# Reshaping a minibinder's interface with a PilT domain protein

The binder covers a mostly helical surface of a PilT domain-containing protein from Alteromonadaceae. This surface combines a cluster of leucine and aromatic side chains, a helix face of alanines and valine, and a proline-containing loop flanked by charged residues.

Target sequence: MYLLDTSVLSALRNPKEDDAKLVEWAAQQQVFNLYISSISVLELKLAILQKRKTNASEGEALNTWLQKQVLQGFKGRIVAFDGEMAEYCAALHVPNPKSERDAMIAATCIVNNMSLVTRNPSDYKHIKIHTINPWEA

Starting binder, 85 residues: SLEELKERIKELKEEFDELYERLVDAGMTQKANDFEFHFDWIYNDAIESTENGTDEGTDEEKEKKRRDMIKNMEIMIRLMKEALQ

The two are predicted to dock like this:
Amino acid sequence: MYLLDTSVLSALRNPKEDDAKLVEWAAQQQVFNLYISSISVLELKLAILQKRKTNASEGEALNTWLQKQVLQGFKGRIVAFDGEMAEYCAALHVPNPKSERDAMIAATCIVNNMSLVTRNPSDYKHIKIHTINPWEA
Amino acid sequence: SLEELKERIKELKEEFDELYERLVDAGMTQKANDFEFHFDWIYNDAIESTENGTDEGTDEEKEKKRRDMIKNMEIMIRLMKEALQ
Repeated sequence: MYLLDTSVLSALRNPKEDDAKLVEWAAQQQVFNLYISSISVLELKLAILQKRKTNASEGEALNTWLQKQVLQGFKGRIVAFDGEMAEYCAALHVPNPKSERDAMIAATCIVNNMSLVTRNPSDYKHIKIHTINPWEA
Repeated sequence: SLEELKERIKELKEEFDELYERLVDAGMTQKANDFEFHFDWIYNDAIESTENGTDEGTDEEKEKKRRDMIKNMEIMIRLMKEALQ
């Protein structure tokens, strides 16, 4: 099971030439093995709401994509951040605090036995989780 | 030109639809649906931009976006053909 981080979802929506390895990796996966965090939904919606302030039509198009491709496409595969993950997340901050967001994502992976798919595995180098960077496969 | 690139995207969608049916006919419906999920992420963005007037930038930027989409759609077409072998 794979947890796709927010930047992976953004790249899959509008892949550039240098995203070809990500696209190939994703296309080879069984979709039922692909999960996202509810935190990624939060991050995407926040960015969409901010975009609407500067470009309303682009913001509405992105919101349609969020509803149709993300929320509907990952229905049943969006991991809510619950009390068990909160306990694991707290443990990751001791003895040394981590990024609050990164610790929440890592706790999600630990509790659900998932590999994190990310472009930036170095953000998690101090946390014992399995990461995959499809851009460097 | 931009119109040639838009035509190529439509051709790739037609080729996708044919390969999808071949995968289903071969008993590989789940794999066909997995390819469709990923193909639709790119194709629906291209169609949304073209049809709903959210297509912004210079002519060169619009063409670059479509060239990138085409390359990534062609990767999926190749993988579908490989699965049928």

All structures and binding effects here are computed predictions, not laboratory measurements. The binder meets the target mainly through its second and third helices. Each trial makes one or two replacements in the working design, meaning the best binder so far.

## Trial 1: H38->E

From what the model says, H38->E likely diminishes binding greatly. In helix 2, H38 hydrogen-bonds to the backbone of target A26 and rests against A27 and V31. The variant cannot be placed reliably, so its contacts are unknown, but a charged glutamate may suit this nonpolar patch poorly.

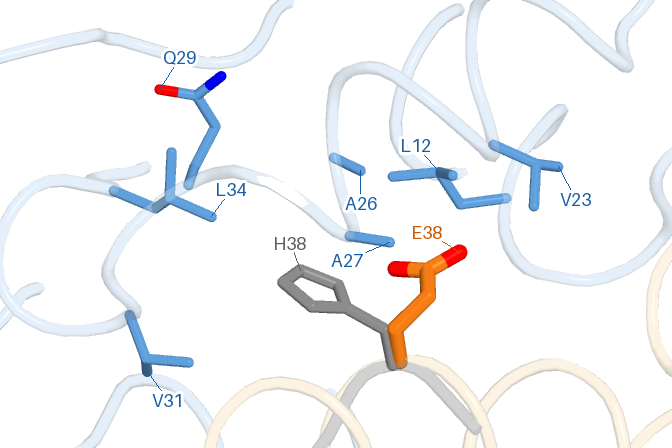
H38->E near target A26, A27 and V31, with the old side chain gray, the new one orange and target residues blue. These views use one predicted model apiece and draw its polar contacts as dashes; only those that persist from model to model count as bonds in the text.

## Trial 2: W41->F

After W41->F, the predicted affinity for the target is about the same. W41 reaches from helix 2 to target L9, L12, W65, Q69 and F74, and phenylalanine keeps those contacts while binder M76 picks up target A27. A smaller aromatic ring seems sufficient for this largely hydrophobic cluster, but the working design keeps W41.

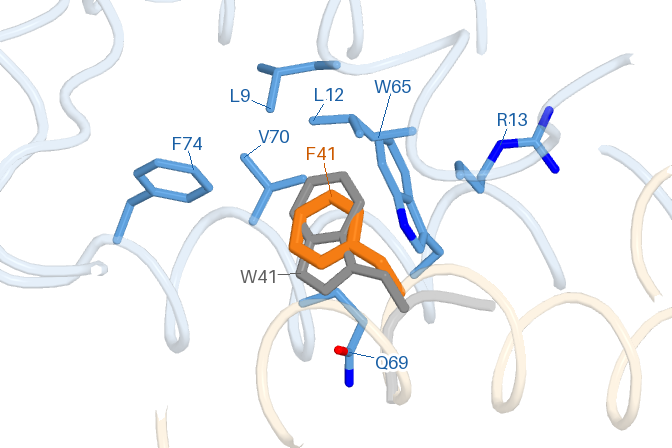
W41->F among target L9, L12, W65, Q69 and F74.

## Trial 3: D34->T + F35->L

Carrying D34->T + F35->L, the binder is predicted to be severely impaired relative to the working design. D34, in helix 2, lies against target Q30 and V31 and hydrogen-bonds to the V31 backbone, while binder F35 only grazes target A27. No dependable complex emerges, and the effects of the two replacements cannot be separated.

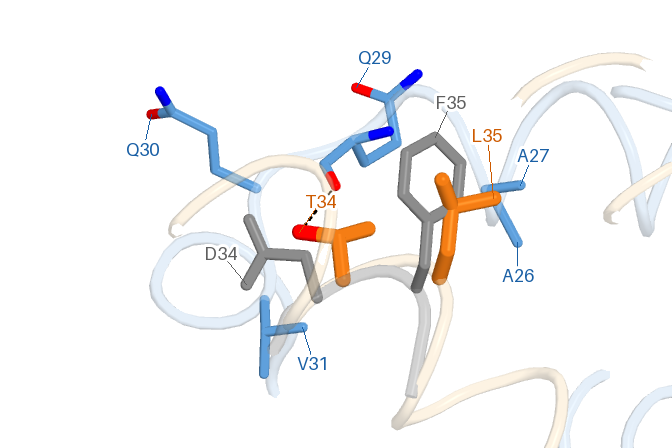
D34->T + F35->L beside target A27, Q30 and V31.

## Trial 4: D34->V

D34->V is a probable impairment, and a large one, in modelled binding. The binder's position again becomes uncertain, this time from changing D34 alone. Valine's side chain cannot hydrogen-bond to the backbone of target V31, and its branched shape is not ideal in a helix. Either could contribute.

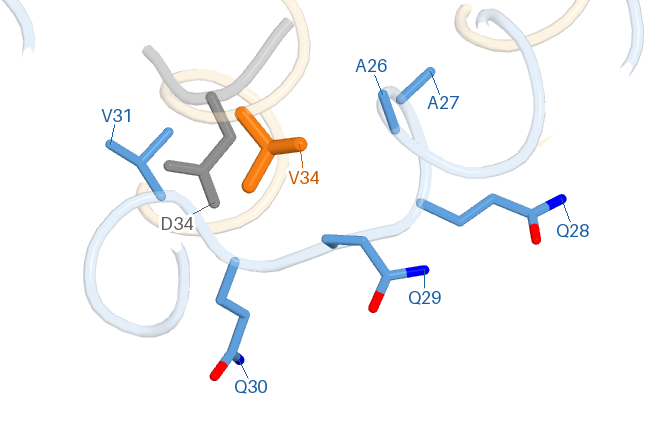
D34->V near target Q29, Q30 and V31.

## Trial 5: D34->I + F37->K

Judged against the working design, D34->I + F37->K confers much weaker predicted binding. Besides removing the aspartate, it puts a charge where the ring of F37 meets target V31, G73 and F74. Losing both a hydrogen bond and a hydrophobic contact is a plausible cause, though there is no trustworthy structure to check.

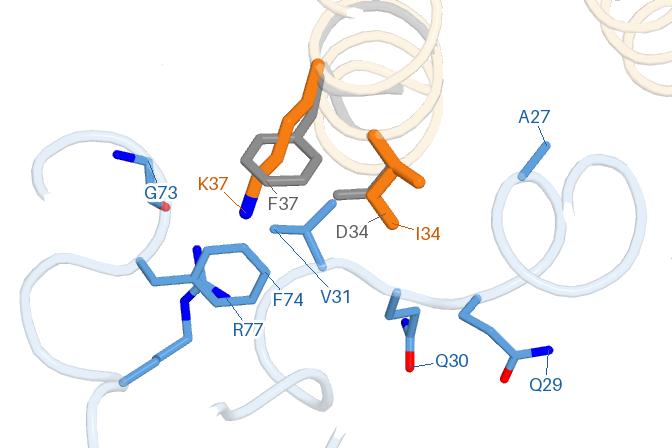
D34->I + F37->K, laid onto the earlier design's pose, near target Q30, V31, G73 and F74.

## Trial 6: I75->F

The computed binding call for I75->F is a heavy loss. I75, in helix 3, fits against A20 and E24 on a target helix. The variant has no well-defined placement, perhaps because a rigid ring is too bulky where the two helices meet.

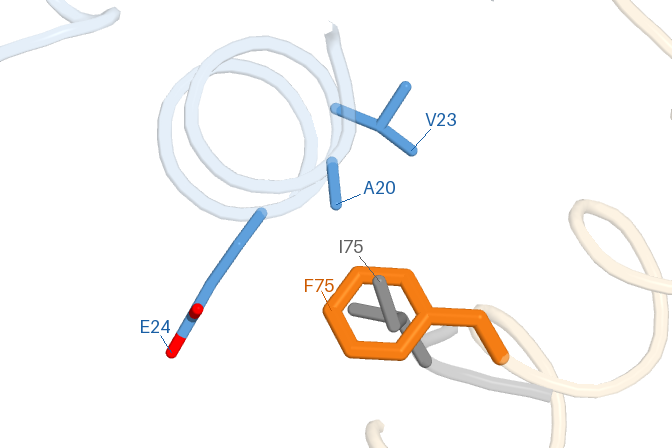
I75->F facing target A20, V23 and E24.

## Trial 7: N72->V

The model suggests that N72->V diminishes binding. From helix 3, N72 touches target P15 and V23 and hydrogen-bonds to the backbone of K16. Valine preserves the nonpolar contacts but loses the bond, which points to a useful role for the asparagine's amide.

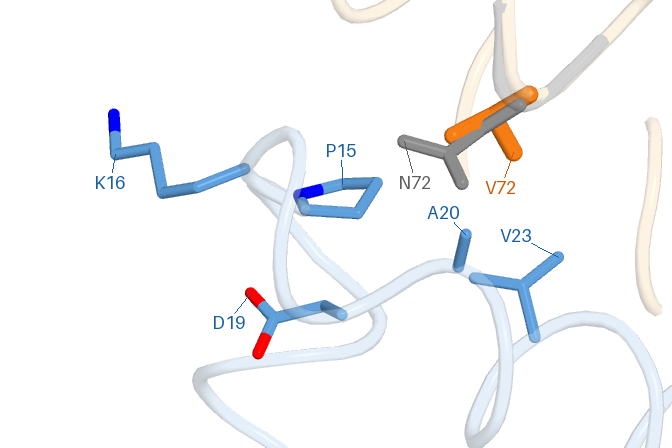
N72->V beside target P15, K16 and V23.

## Trial 8: W41->F + K71->N

After W41->F + K71->N, the expected affinity is lower. F41 retains the tryptophan's contacts and adds target R13. In helix 3, N71 gives up the lysine's salt bridge to target E17, and neighbouring N72 loses its backbone hydrogen bond. Since W41->F alone is roughly neutral, K71->N is the likelier cause.

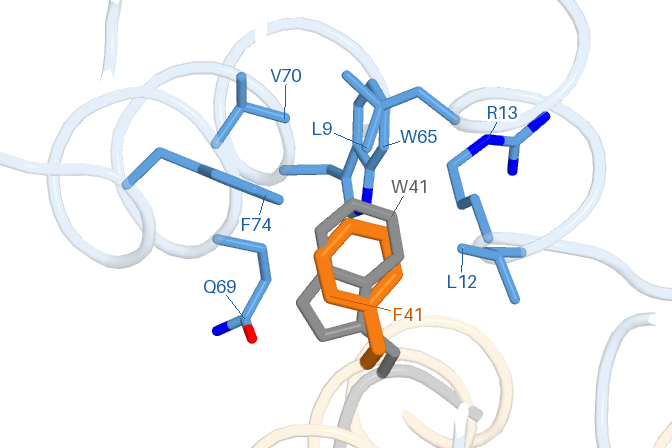
W41->F among target L9, L12, R13, W65 and F74.

## Trial 9: I42->M + D68->K

With I42->M + D68->K, the binder is expected to bind far less well than the working design. I42, in helix 2, contacts target P15. D68, in helix 3, lies along target K16 and E17 and hydrogen-bonds to the E17 backbone, despite their like charges. A lysine might seem a better partner for E17, yet no reliable complex results. The backbone bond may outweigh the repulsion, or methionine may fit poorly.

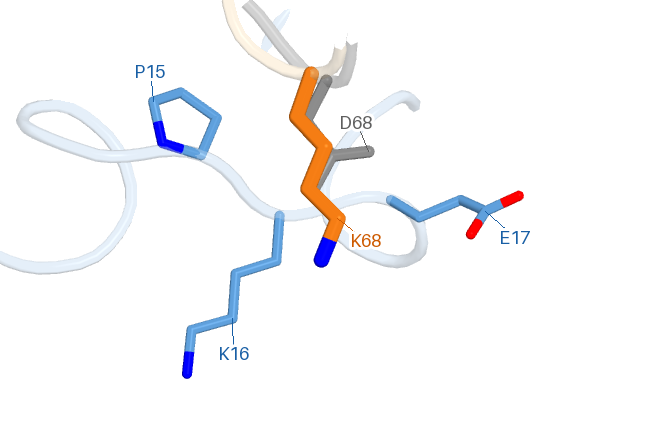
D68->K next to target P15, K16 and E17.

## Trial 10: D34->Y

For D34->Y, the prediction is a strong impairment of binding. The new contacts cannot be read with confidence. A large aromatic residue fares like the small valine, suggesting that what matters is aspartate's short polar reach to the backbone of target V31.

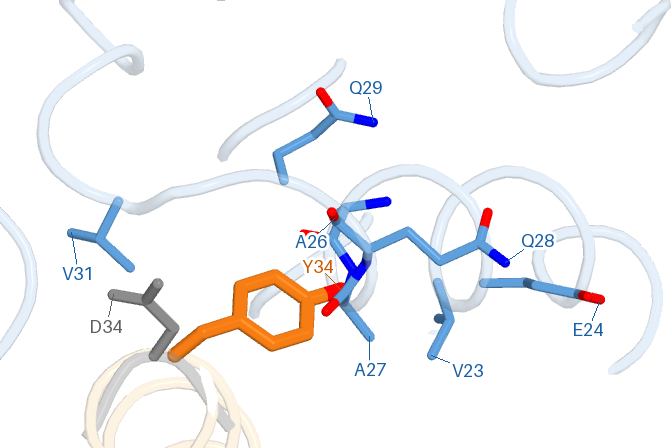
D34->Y, laid onto the earlier design's pose, near target A27, Q29 and V31.

## Trial 11: F37->I + I75->L

Compared with the working design, F37->I + I75->L confers sharply diminished binding in the model. I37 still touches target V31 but no longer reaches G73 or F74. L75 keeps target A20 and trades E24 for V23, while binder R78 loses its salt bridge to E24. A new bridge from binder E56 to target K51 apparently cannot compensate, and either replacement could be responsible.

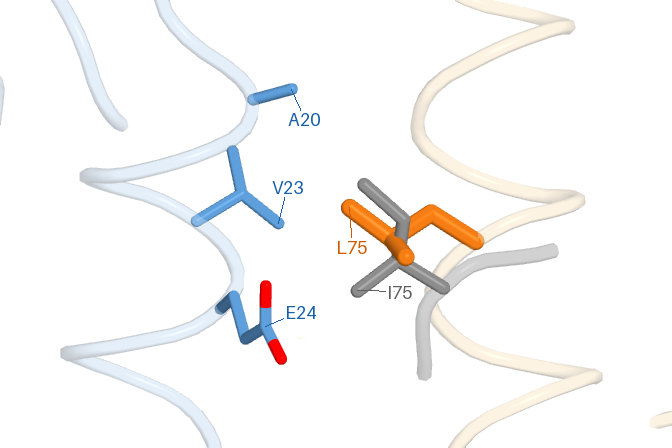
I75->L facing target A20, V23 and E24.

## Trial 12: D45->E

The predicted binding call for D45->E is a large gain. D45, in helix 2, forms a salt bridge with target R13. Glutamate, longer by one methylene, keeps that bridge and also lies against the arginine, so the extra reach probably allows a more comfortable pairing.

Elsewhere, binder F35, W41 and T54 gain contacts with target A27, R13 and E58 respectively, while binder H38 loses target V31. The working design now carries E45.

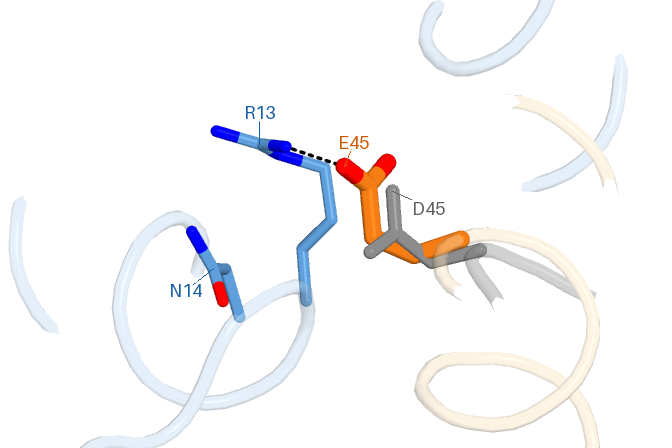
D45->E beside target R13 and N14.

## Trial 13: D34->F + W41->Y

According to the model, D34->F + W41->Y likely weakens binding drastically. The variant lacks a credible docked position. Phenylalanine cannot make the aspartate's hydrogen bond, and tyrosine brings a hydroxyl to the target's hydrophobic cluster. The earlier single replacements make position 34 a suspect, but the effect of Y41 is not isolated.

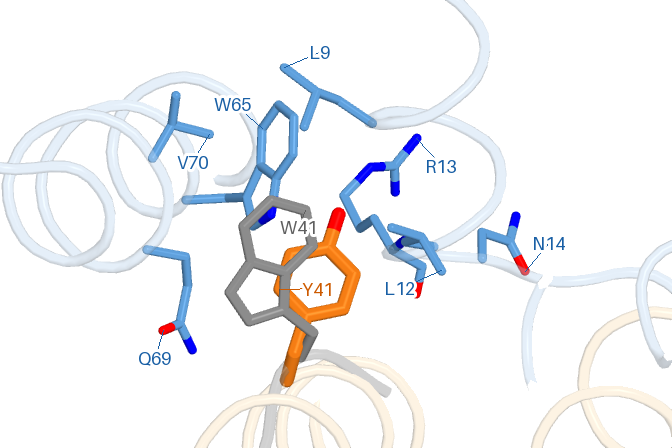
W41->Y, laid onto the earlier design's pose, among target L9, L12, W65 and V70.

## Trial 14: N52->I + N72->Y

After N52->I + N72->Y, the computed affinity is much lower. I52, in helix 2, turns a glancing contact with target A61 into a firm one. Y72 keeps the asparagine's contacts and adds hydrogen bonds to the backbone of target E17 and A20.

However, binder D68 loses both its contact with target K16 and its bond to the E17 backbone, and binder F35 leaves target A27. The tyrosine may unsettle the hold on the target's loop, though the contacts do not fully explain so large a drop.

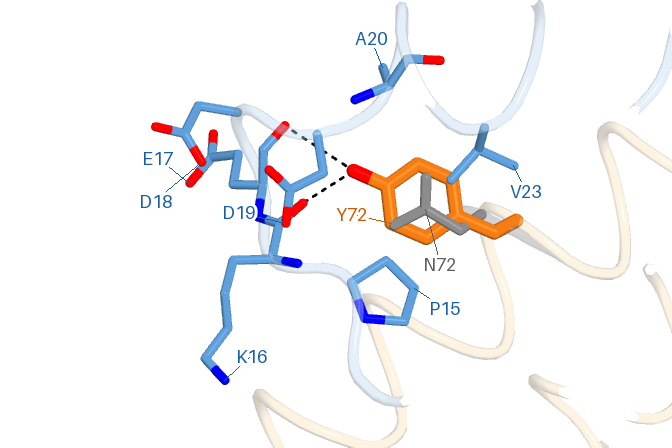
N72->Y near target P15, K16, E17, A20 and V23.

## Trial 15: D40->G + M69->L

Carrying D40->G + M69->L, the binder is improved in predicted binding over the working design. Position 40, in helix 2, only brushes target Q69 before and after. In helix 3, M69 touches target N14, whereas the branched leucine covers P15 too. Binder E45 also gains target N14, and E56 in the binder's loop engages target K51 and N55, while binder H38 loses target A27.

A closer nonpolar fit against the proline is a plausible explanation, but neither replacement is tested alone. Both join E45 in the working design.

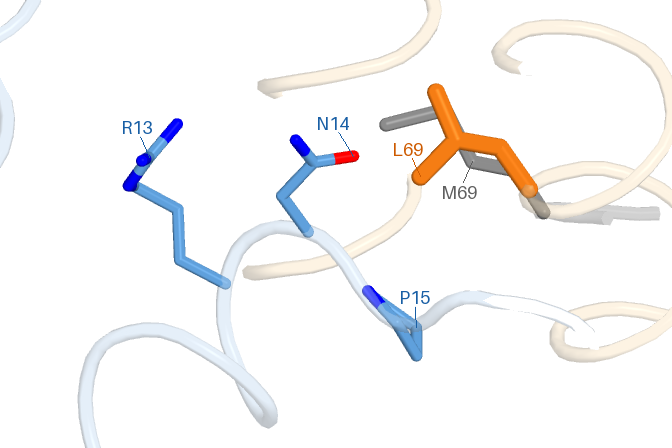
M69->L beside target R13, N14 and P15.

## Trial 16: W41->I + K71->E

W41->I + K71->E is a probable impairment in computed binding. I41 reaches only target R13 and Q69, abandoning the tryptophan's hydrophobic partners L9, L12, W65, V70 and F74. E71 loses the salt bridge to target E17 and finds no lasting contact. Both losses may contribute.

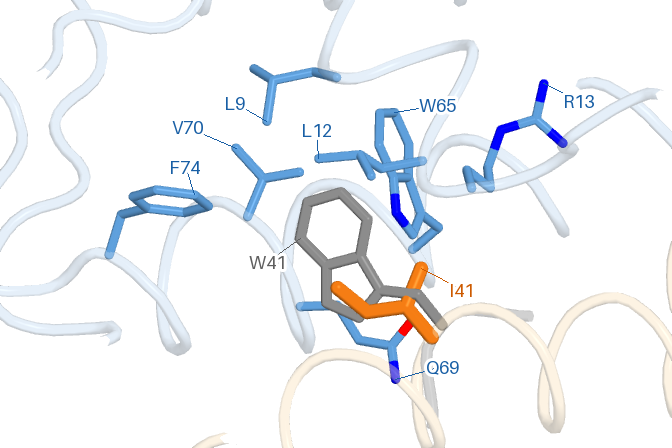
W41->I among target L9, L12, R13, W65, Q69 and F74.

## Trial 17: I42->R + I75->T

Judged against the working design, I42->R + I75->T confers greatly diminished predicted binding. R42 merely skims target P15, where isoleucine sits snugly, and T75 loses target A20 and hardly reaches E24. Binder W41 also loses target L9 and V70, and binder K65 comes near the like-charged target R13. Polar side chains probably serve these packing positions poorly, though their separate effects are unknown.

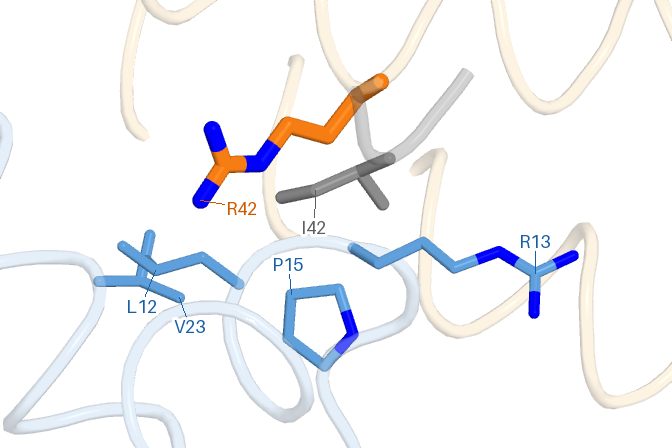
I42->R near target L12, R13, P15 and V23.

## The final design and what the target wants

The best design carries D40->G + D45->E + M69->L. It is predicted to bind far better than the starting binder, with a confidently modelled interface.

Final sequence: SLEELKERIKELKEEFDELYERLVDAGMTQKANDFEFHFGWIYNEAIESTENGTDEGTDEEKEKKRRDLIKNMEIMIRLMKEALQ

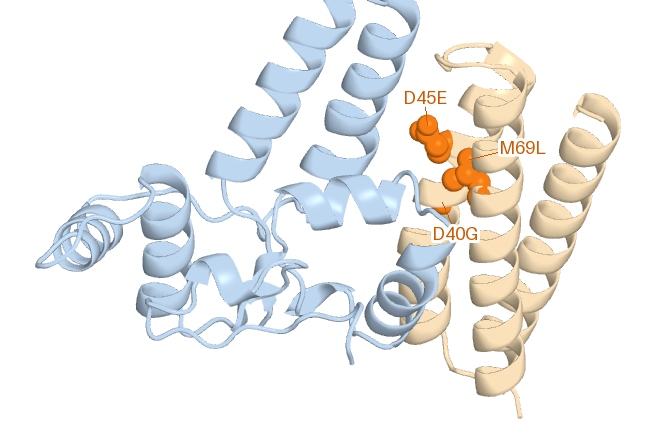
The final complex, with the target pale blue, the binder pale orange, and D40->G, D45->E and M69->L marked as orange spheres.

On binder helix 2, the predictions favor aromatic residues against the target's hydrophobic cluster: phenylalanine at 37, and tryptophan or phenylalanine at 41. They favor D34 and H38 for hydrogen bonds to the target backbone, and glutamate over aspartate at 45 for pairing with target R13.

Around the target's P15 loop, they favor aliphatic binder residues I42 and L69 (the latter tested only with G40), backbone hydrogen bonds from D68 and N72, and a lysine at 71 opposite target E17. Further along, isoleucine at 75 suits the target helix. The evidence for binder positions 37, 42, 68, 69 and 71 comes from paired replacements, so it is less certain.

The predictions argue against hydrophobic residues at 34, glutamate at 38, valine at 72 and a bulky ring at 75. More broadly, they favor adding contact while leaving the existing hydrogen bonds to the target's backbone intact.